The starting design was a 118-residue nanobody (VHH), modelled against an HTH hxlR-type domain-containing protein from Actinomycetes.

Target sequence: MALTRQDAAAASCEDETCPIARAVRVLDGKWTMLIIRDLLGGVRRFSELRASLVGISPKTLTDRLRELEGGGLVTRTVYAEIPPRVEYRLTETGRRLGPVVDALAVWGAGLADGPREAAGTVGTRTSAHTSAAGPQV

Starting nanobody: QVQLVESGGGLVQPGGSLRLSCVASGFTVSKAAINWFRQAPGKEREFVAGVQGPNPYTYYADSVKGRFTVSRDDAKNTVYLQMNSLKPEDTGVYYCKRGKSKDNPALWGQGTQVTVSS

Here is the predicted structure of the unmutated complex.
């Protein structure tokens, strides 16, 4: 039996049919999940996001916010003041990322500290694992 | 000197409450991630709850959601863990930890014992 190109595509996971691929496309980028994390805590101004996301350039933050707005996750509101006040907030769809951000934070908090964790971290109690085994989490 | 010091552990009956404190010295808690971990005898250390960032974001393990609350008092440079509706399964040594960053290694406190028993 010869498979058509359409049949082969239907048998594979593509962006339109794969929910994880769809999510990754929207959340792609170093800063995207961290911006969402900050907006889960409430309405933010551009300067507040920059202060929280140490090391992000203004261009990168602008680009990511535009992408999130275009993806229906963030709303940008401009208030007619002098100077204009601009606020960012999550949409209802964006707020549903809360559990995803929570899971990432929990998983990330449990990651090993890596080989550069010195055995002589002084002035603090080593973990119970240091007394029985190497450090965890 | 850079350190974290936990306190507030103790013996409590099931259904009871405790509040743990984690006092930081030598750095600012609002500029770090502060996580609570616990370890029961014979088990691996597990994540419990945490708070991070100057716009604070809190996050919880599923096993403690709705019962435990993390809070932070920036003026006292202290993180708290309010533990309600305690169960025997919550028994263990509770540690606070500053998460590793580019410029700072991970930092652990000494731990405080929590025992939930009738």
């Amino acid at each position: 039996m010869a498979l058509t190109r359409q049949d082969a595509a239907a048998a594979s996971c593509e962006d339109e049919t794969c929910p994880i691929a769809r999510a990754v496309r929207v959340l792609d980028g170093k800063w995207t999940m961290l911006i969402i994390r900050d907006l889960l805590g409430g309405v933010r101004r551009f300067s507040e996001l920059r202060a929280s996301l140490v090391g992000i350039s203004p261009k990168t933050l602008t680009d990511r916010l535009r992408e999130l707005e275009g993806g229906g996750l963030v709303t940008r509101t401009v208030y007619a003041e002098i100077p204009p006040r601009v606020e960012y907030r999550l949409t209802e769809t964006g707020r549903r990322l809360g559990p995803v951000v929570d899971a990432l934070a929990v998983w990330g908090a449990g990651l090993a500290d890596g080989p550069r964790e010195a055995a002589g971290t002084v002035g603090t109690r080593t973990s119970a694992h240091t007394s029985a085994a190497g450090p965890q989490v | 000197q850079v350190q974290l010091v936990e306190s507030g552990g103790g013996l409590v009956q099931p259904g009871g409450s405790l509040r743990l404190s984690c006092v930081a010295s030598g750095f600012t808690v609002s500029k770090a991630a502060i996580n609570w971990f616990r370890q029961a005898p014979g088990k691996e250390r597990e994540f419990v709850a945490g708070v991070q960032g100057p716009n604070p974001y809190t996050y919880y393990a599923d096993s403690v959601k709705g019962r435990f609350t993390v809070s932070r008092d920036d003026a006292k440079n202290t993180v708290y863990l309010q533990m309600n509706s305690l169960k025997p399964e919550d028994t263990g040594v509770y540690y606070c930890k500053r998460g590793k960053s580019k410029d700072n290694p991970a930092l652990w406190g000494q731990g405080t014992q929590v025992t939930v028993s009738s």

Every structure and binding effect here came from computational prediction, and none was measured. Numbering runs sequentially along each chain and follows no antibody scheme.

The nanobody sat across target helices and nearby loops. In its CDR2, Q52 hydrogen-bonded to target R37, P54 rested on target S52, N55 met target R44, and Y59 lay against target A105. Binder Y57 leaned on target R37, L40 and V101 and hydrogen-bonded to D102. Framework F47 covered target V106 and A109. In CDR3, K97, K100 and A106 gathered around target D113, with K97 forming a salt bridge.

## Design 1: position 54

Changing P to M at position 54 was predicted to make binding no different. The proline had rested on S52 in a target helix, while the longer methionine only grazed neighbouring A51. The binder shifted and its Q52 stopped packing against target R37, so the extra length bought no close contact. The start remained the working design.

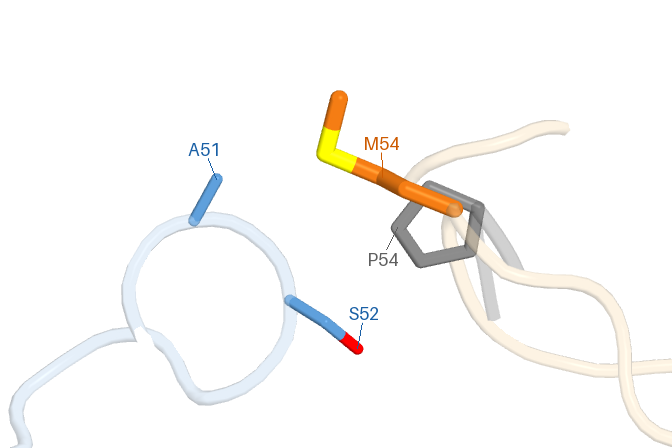
P to M at position 54 near target A51 and S52, with the old side chain gray, the new one orange and target residues blue. Only one of the repeated predictions is pictured each time, with dashes for its possible hydrogen bonds; the text goes by what most predictions agree on, which may be fewer bonds.

## Design 2: position 57

A note on Y to I at position 57: it greatly weakened predicted affinity. Tyrosine had spanned target R37, L40 and V101 while bonding to D102, and with isoleucine the binder could not be placed reliably. My inference is that a short, branched, nonpolar side chain lacked both the reach and the polar tip for this site.

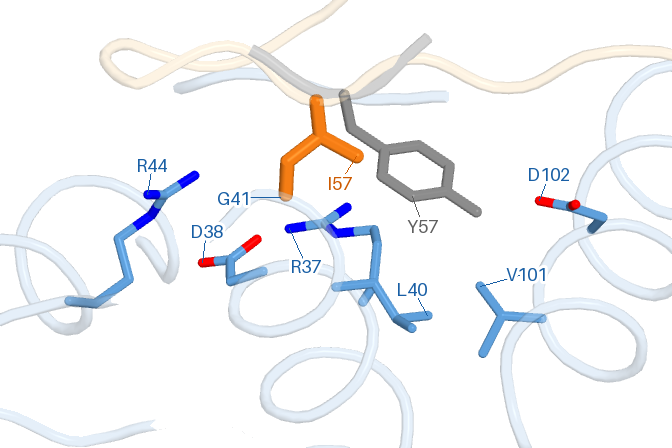
Y to I at position 57, with target R37, L40, V101 and D102.

## Design 3: position 54

I'd call P to R at position 54 neutral for predicted binding. Like methionine, arginine traded the contact with target S52 for a light touch on A51, and binder Q52 again lost its packing. The new positive charge found no acidic partner, and the position looked tolerant.

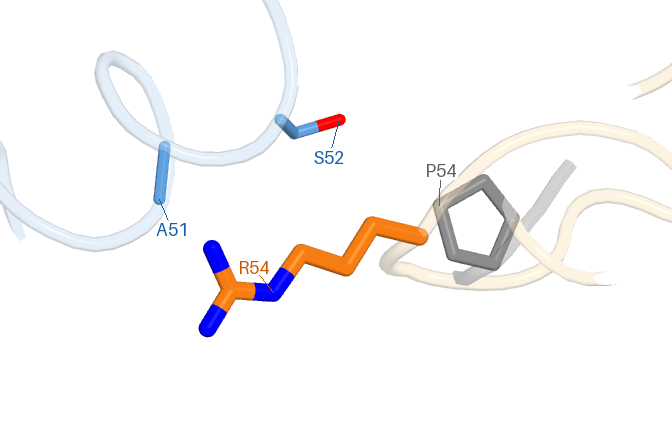
P to R at position 54, beside target A51 and S52.

## Design 4: positions 57 and 97

With Y to H at position 57 and K to M at position 97, the binder was expected to bind less strongly. Histidine kept target R37 and the hydrogen bond to D102, but its smaller ring missed L40 and V101. Uncharged methionine gave up the salt bridge to target D113 and only brushed A109. Either loss could have been responsible.

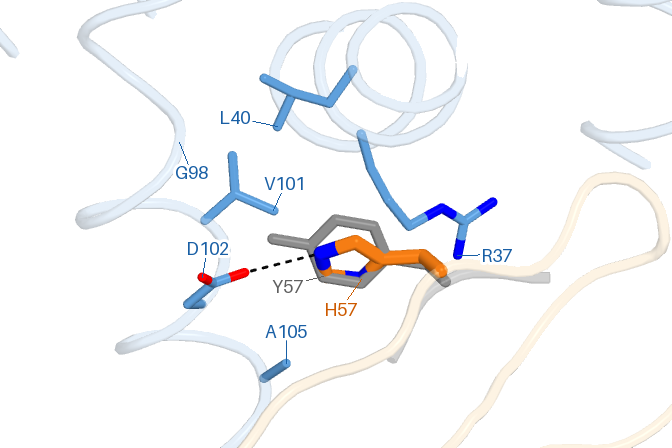
Y to H at position 57, among target R37, L40, V101 and D102.

## Design 5: positions 54 and 57

This design tried P to R at position 54 with Y to W at position 57; binding dropped, per the model. Arginine found no stable partner. Tryptophan lay against target R37, V101 and A105 but lost L40 and the bond to D102, while binder Q52 and N55 lost packing too. Since the arginine edit alone had been neutral, I suspect the bulkier ring.

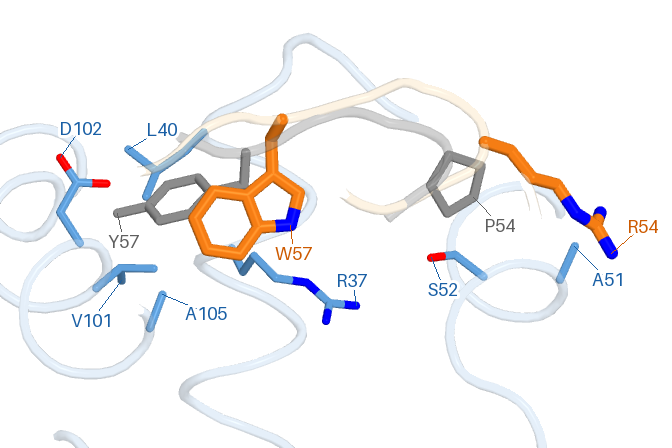
Y to W at position 57 and P to R at position 54, with target R37, S52, V101, D102 and A105.

## Design 6: position 59

Changing Y to L at position 59 made predicted binding weaker. Leucine kept target A105 and added V106, a reasonable hydrophobic match. However, the binder moved, costing Q52 its packing against target R37 and Y57 its contact with target L40. Those losses may have outweighed the local gain.

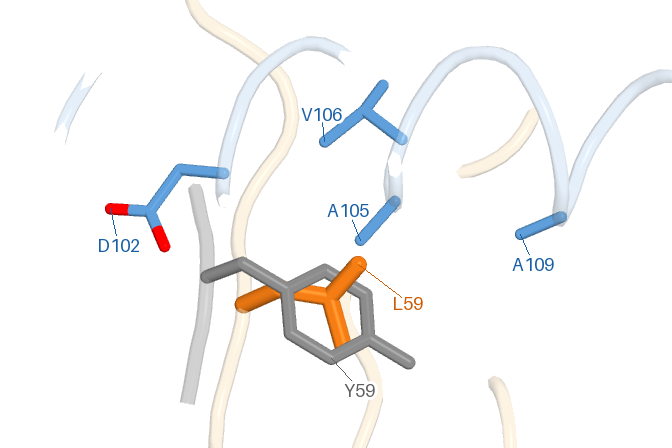
Y to L at position 59, facing target D102, A105, V106 and A109.

## Design 7: position 59

As for Y to S at position 59, it left computed affinity about where it was. Serine only skimmed the target helix that tyrosine had leaned on, and binder Y57 lost target L40 and its hydrogen bond to D102. In the shifted pose, binder K65 formed a salt bridge with target D102, which may have compensated. The edit was not kept.

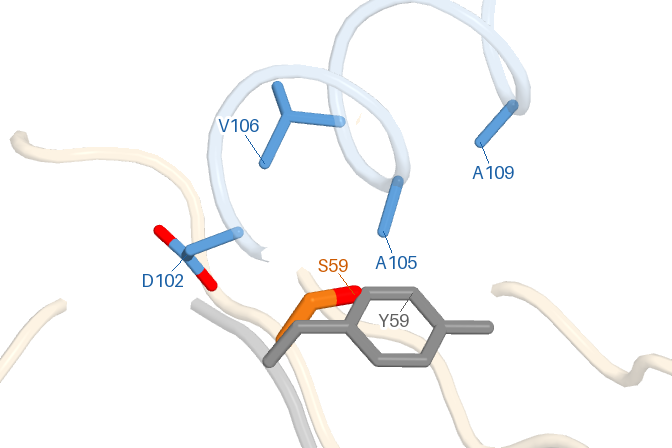
Y to S at position 59, near target D102, A105 and V106.

## Design 8: positions 59 and 97

I'd call Y to A at position 59 plus K to H at position 97 a loser for predicted binding. Alanine hardly reached target A105, and histidine replaced the salt bridge to target D113 with a hydrogen bond and packing. Binder F37 picked up target A109, while binder Q52 lost packing. The cost could not be pinned on either edit.

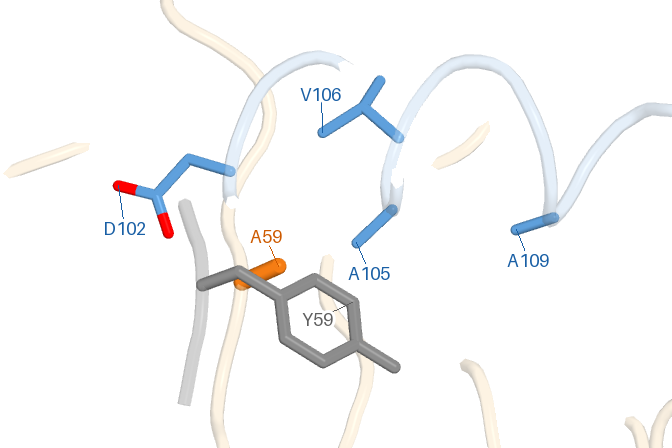
Y to A at position 59, opposite target D102, A105 and V106.

## Design 9: position 55

Edited from N to Y at position 55, the binder was predicted to bind more strongly. Asparagine had met only R44, in a target loop. Tyrosine kept that contact, added target D38 and S52, and hydrogen-bonded to the backbone of E48. The broad ring apparently covered surface that asparagine could not reach, although binder Y57 slipped off target L40. This became the working design.

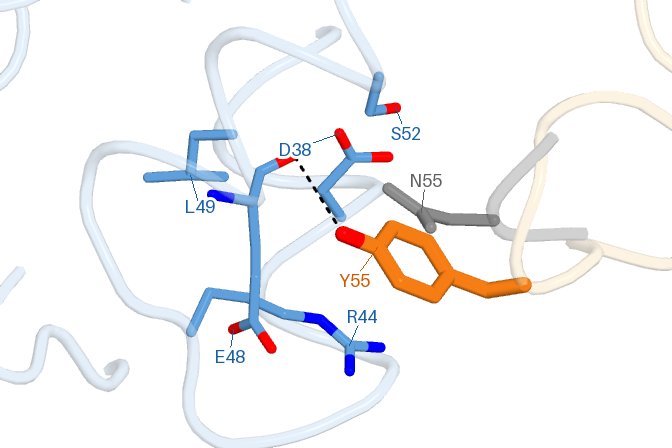
N to Y at position 55, among target D38, R44, E48 and S52.

## Design 10: positions 52 and 54

Next came Q to W at position 52 with P to T at position 54; modelled binding fell. Tryptophan replaced the hydrogen bond to target R37 with packing against L34 and R37, and threonine hydrogen-bonded to target S52. Binder Y57 regained target L40, but binder K100 lost packing against target D113. These mixed changes did not clearly explain the drop.

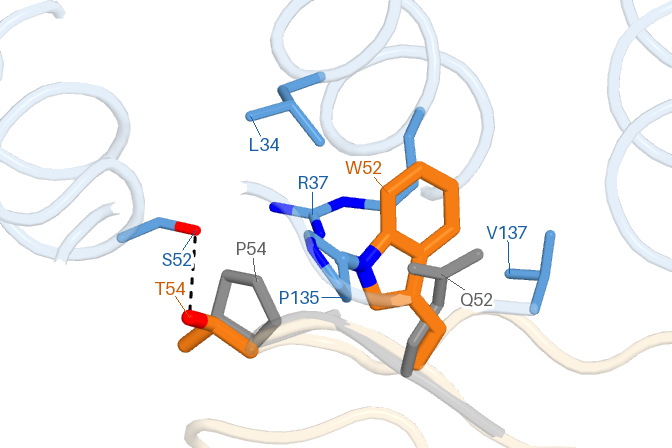
Q to W at position 52 and P to T at position 54 near target L34, R37 and S52, with the old binder laid onto the new pose.

## Design 11: position 35

Introducing N to W at position 35 was expected to make binding far weaker. This CDR1 asparagine had only grazed target A109. With tryptophan, the binder took a different pose, and the new ring met target S131 and A132. There may have been no room for it in the earlier arrangement.

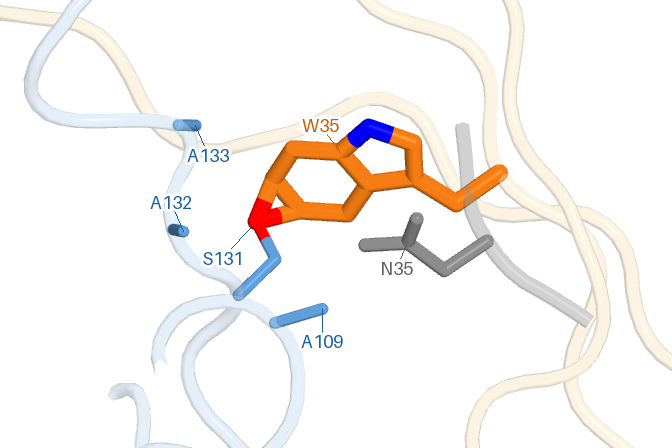
N to W at position 35, with target A109, S131 and A132.

## Design 12: position 57

A note on Y to R at position 57: predicted affinity stayed about level. Arginine lay along target R37 and L40, gave up V101, and turned the hydrogen bonding with D102 into a salt bridge. Binder Y55 lost target S52, while binder Y59 gained target D102. A long side chain with a charged tip seemed an adequate substitute, but the working design kept tyrosine.

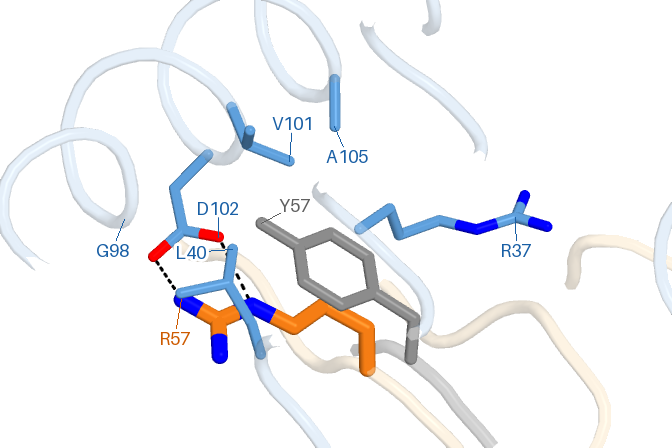
Y to R at position 57, beside target R37, L40, V101 and D102.

## Design 13: positions 57 and 106

I'd call Y to V at position 57 plus A to E at position 106 a heavy loser for predicted binding. No reliable pose emerged. Valine, like isoleucine, probably could not span target R37 and D102, and glutamate put a negative charge where alanine had touched the target's acidic D113. Either could have hurt, and neither was tested alone.

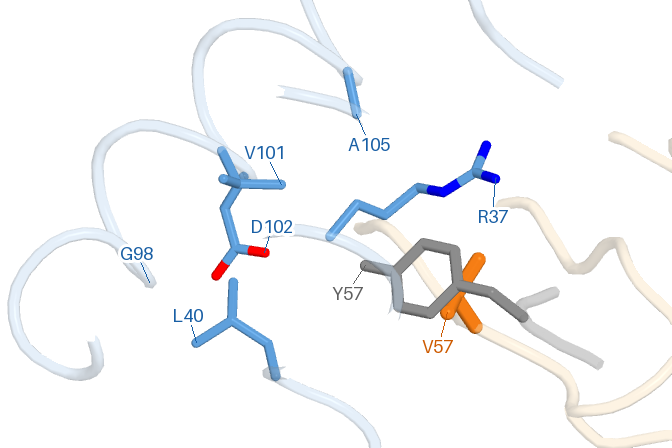
Y to V at position 57, near target R37, V101 and D102.

## Design 14: position 35

With N to V at position 35, the binder was expected to bind much less strongly. The faint touch on target A109 disappeared, and binder Y57 gained target A105 as the pose shifted. Those contacts did not explain so large a drop. Since tryptophan also fared badly, the asparagine may have supported the nanobody's own shape.

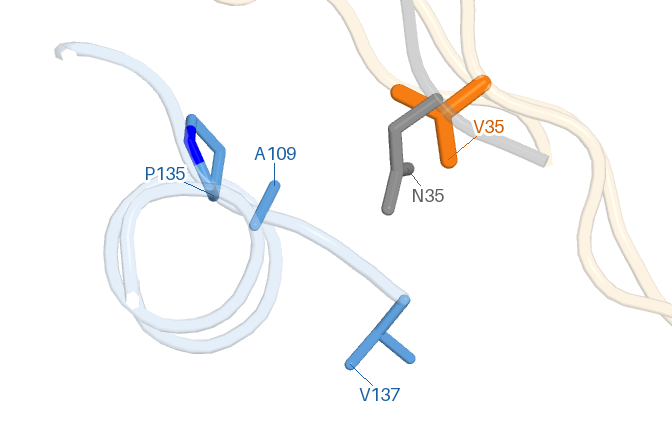
N to V at position 35, with target A109, P135 and V137.

## Design 15: position 52

This design tried Q to M at position 52; binding rose, per the model. Glutamine had hydrogen-bonded to target R37, whereas methionine packed against it. Binder Y57 recovered target L40, though binder Y55 left target S52. Arginine has a long hydrocarbon stem, which may have suited a slim, flexible, nonpolar neighbour. The edit joined Y55 in the working design.

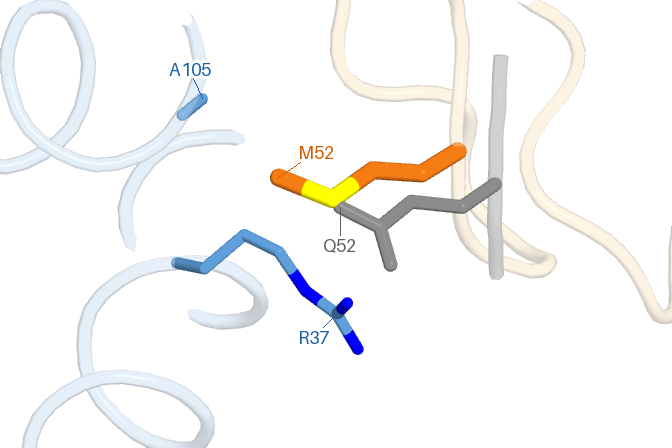
Q to M at position 52, beside target R37 and A105.

## Design 16: position 59

Changing Y to T at position 59 made computed binding far weaker. Threonine still touched target A105, and binder Y55 even regained target S52, so the contacts offered no explanation. Size alone seemed an unlikely cause, because the smaller serine had been tolerated in the starting design.

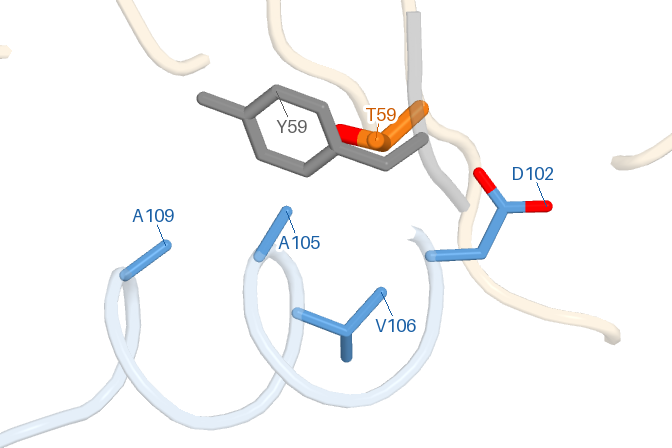
Y to T at position 59, facing target D102, A105 and V106.

## Design 17: positions 54 and 55

As for P to M at position 54 with Y to F at position 55, the pair improved predicted affinity. Methionine kept target S52 and added A51. Phenylalanine, lacking a hydroxyl, lost the hydrogen bond to the target's E48 backbone, but its packing spread from R44 and E48 to include D38 and S52.

Wider coverage plausibly outweighed the lost bond. The methionine edit alone had been neutral, but on a different background, so I can't divide the credit. Both edits entered the working design.

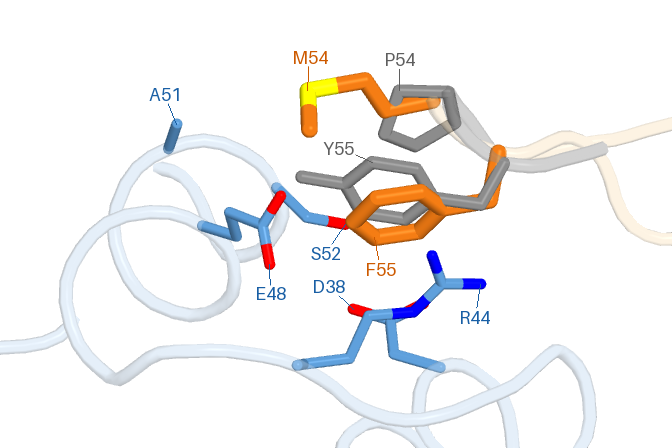
Y to F at position 55 and P to M at position 54, among target D38, R44, E48, A51 and S52.

## Design 18: positions 103 and 106

I'd call D to K at position 103 plus A to F at position 106 neutral for predicted binding. Binder position 103 made no lasting contact before or after. Phenylalanine kept target D113 and reached E117, which also gained a salt bridge from binder K97 and a hydrogen bond from binder W108. Contacts on this target loop may have been worth little because of competition from water. Neither edit was kept.

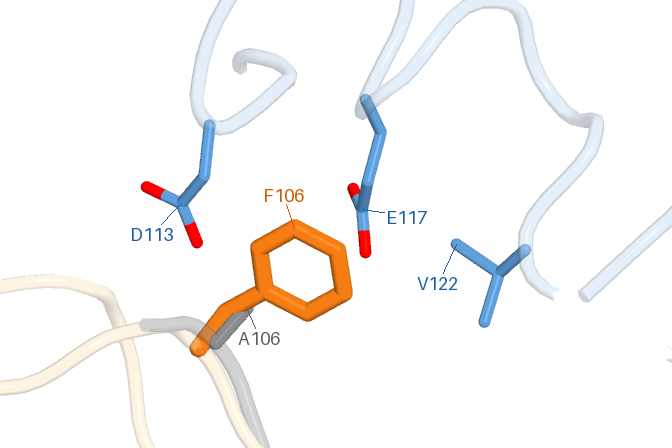
A to F at position 106 near target D113, E117 and V122, with the old binder laid onto the new pose.

## The best design and what it teaches

Design 17 was the best overall: QVQLVESGGGLVQPGGSLRLSCVASGFTVSKAAINWFRQAPGKEREFVAGVMGMFPYTYYADSVKGRFTVSRDDAKNTVYLQMNSLKPEDTGVYYCKRGKSKDNPALWGQGTQVTVSS

It differed from the start only in CDR2: Q to M at position 52, P to M at position 54, and N to F at position 55, by way of tyrosine. Its predicted binding was far better than the start's, and its interface was modelled with confidence.

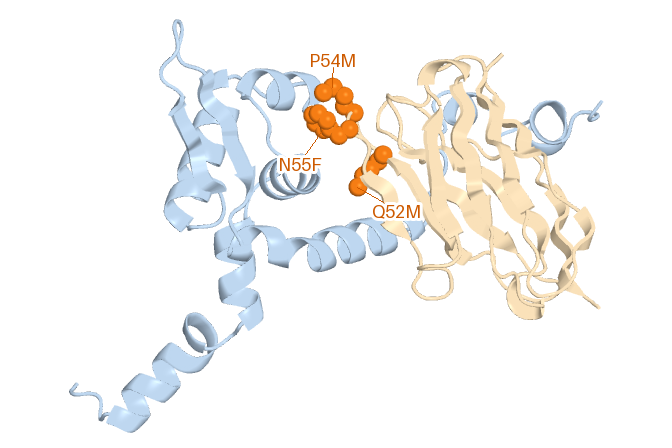
The whole final complex, with the target pale blue, the binder pale orange and side chains that differ from the start as orange spheres.

The predictions favored a binder that packed CDR2 broadly against this target. That meant an aromatic ring at position 55 over target D38, R44, E48 and S52, and a flexible nonpolar side chain at 52 against target R37. Position 54 was more permissive, with methionine fitting well beside F55. Position 57 did best with tyrosine or arginine, both long enough to lie against target R37 and offer a polar tip to D102.

Around that core, the favored design retained F47 and Y59 against the target helix bearing A105, V106 and A109, and K97, K100 and A106 at the acidic loop around target D113. Extra contacts on that loop brought no predicted gain. The predictions argued against short branched side chains at binder position 57, leucine or threonine at 59, and hydrophobic replacements for binder N35, however little it touched the target. They also suggested keeping the positive charge at position 97, though it was only ever removed alongside another edit.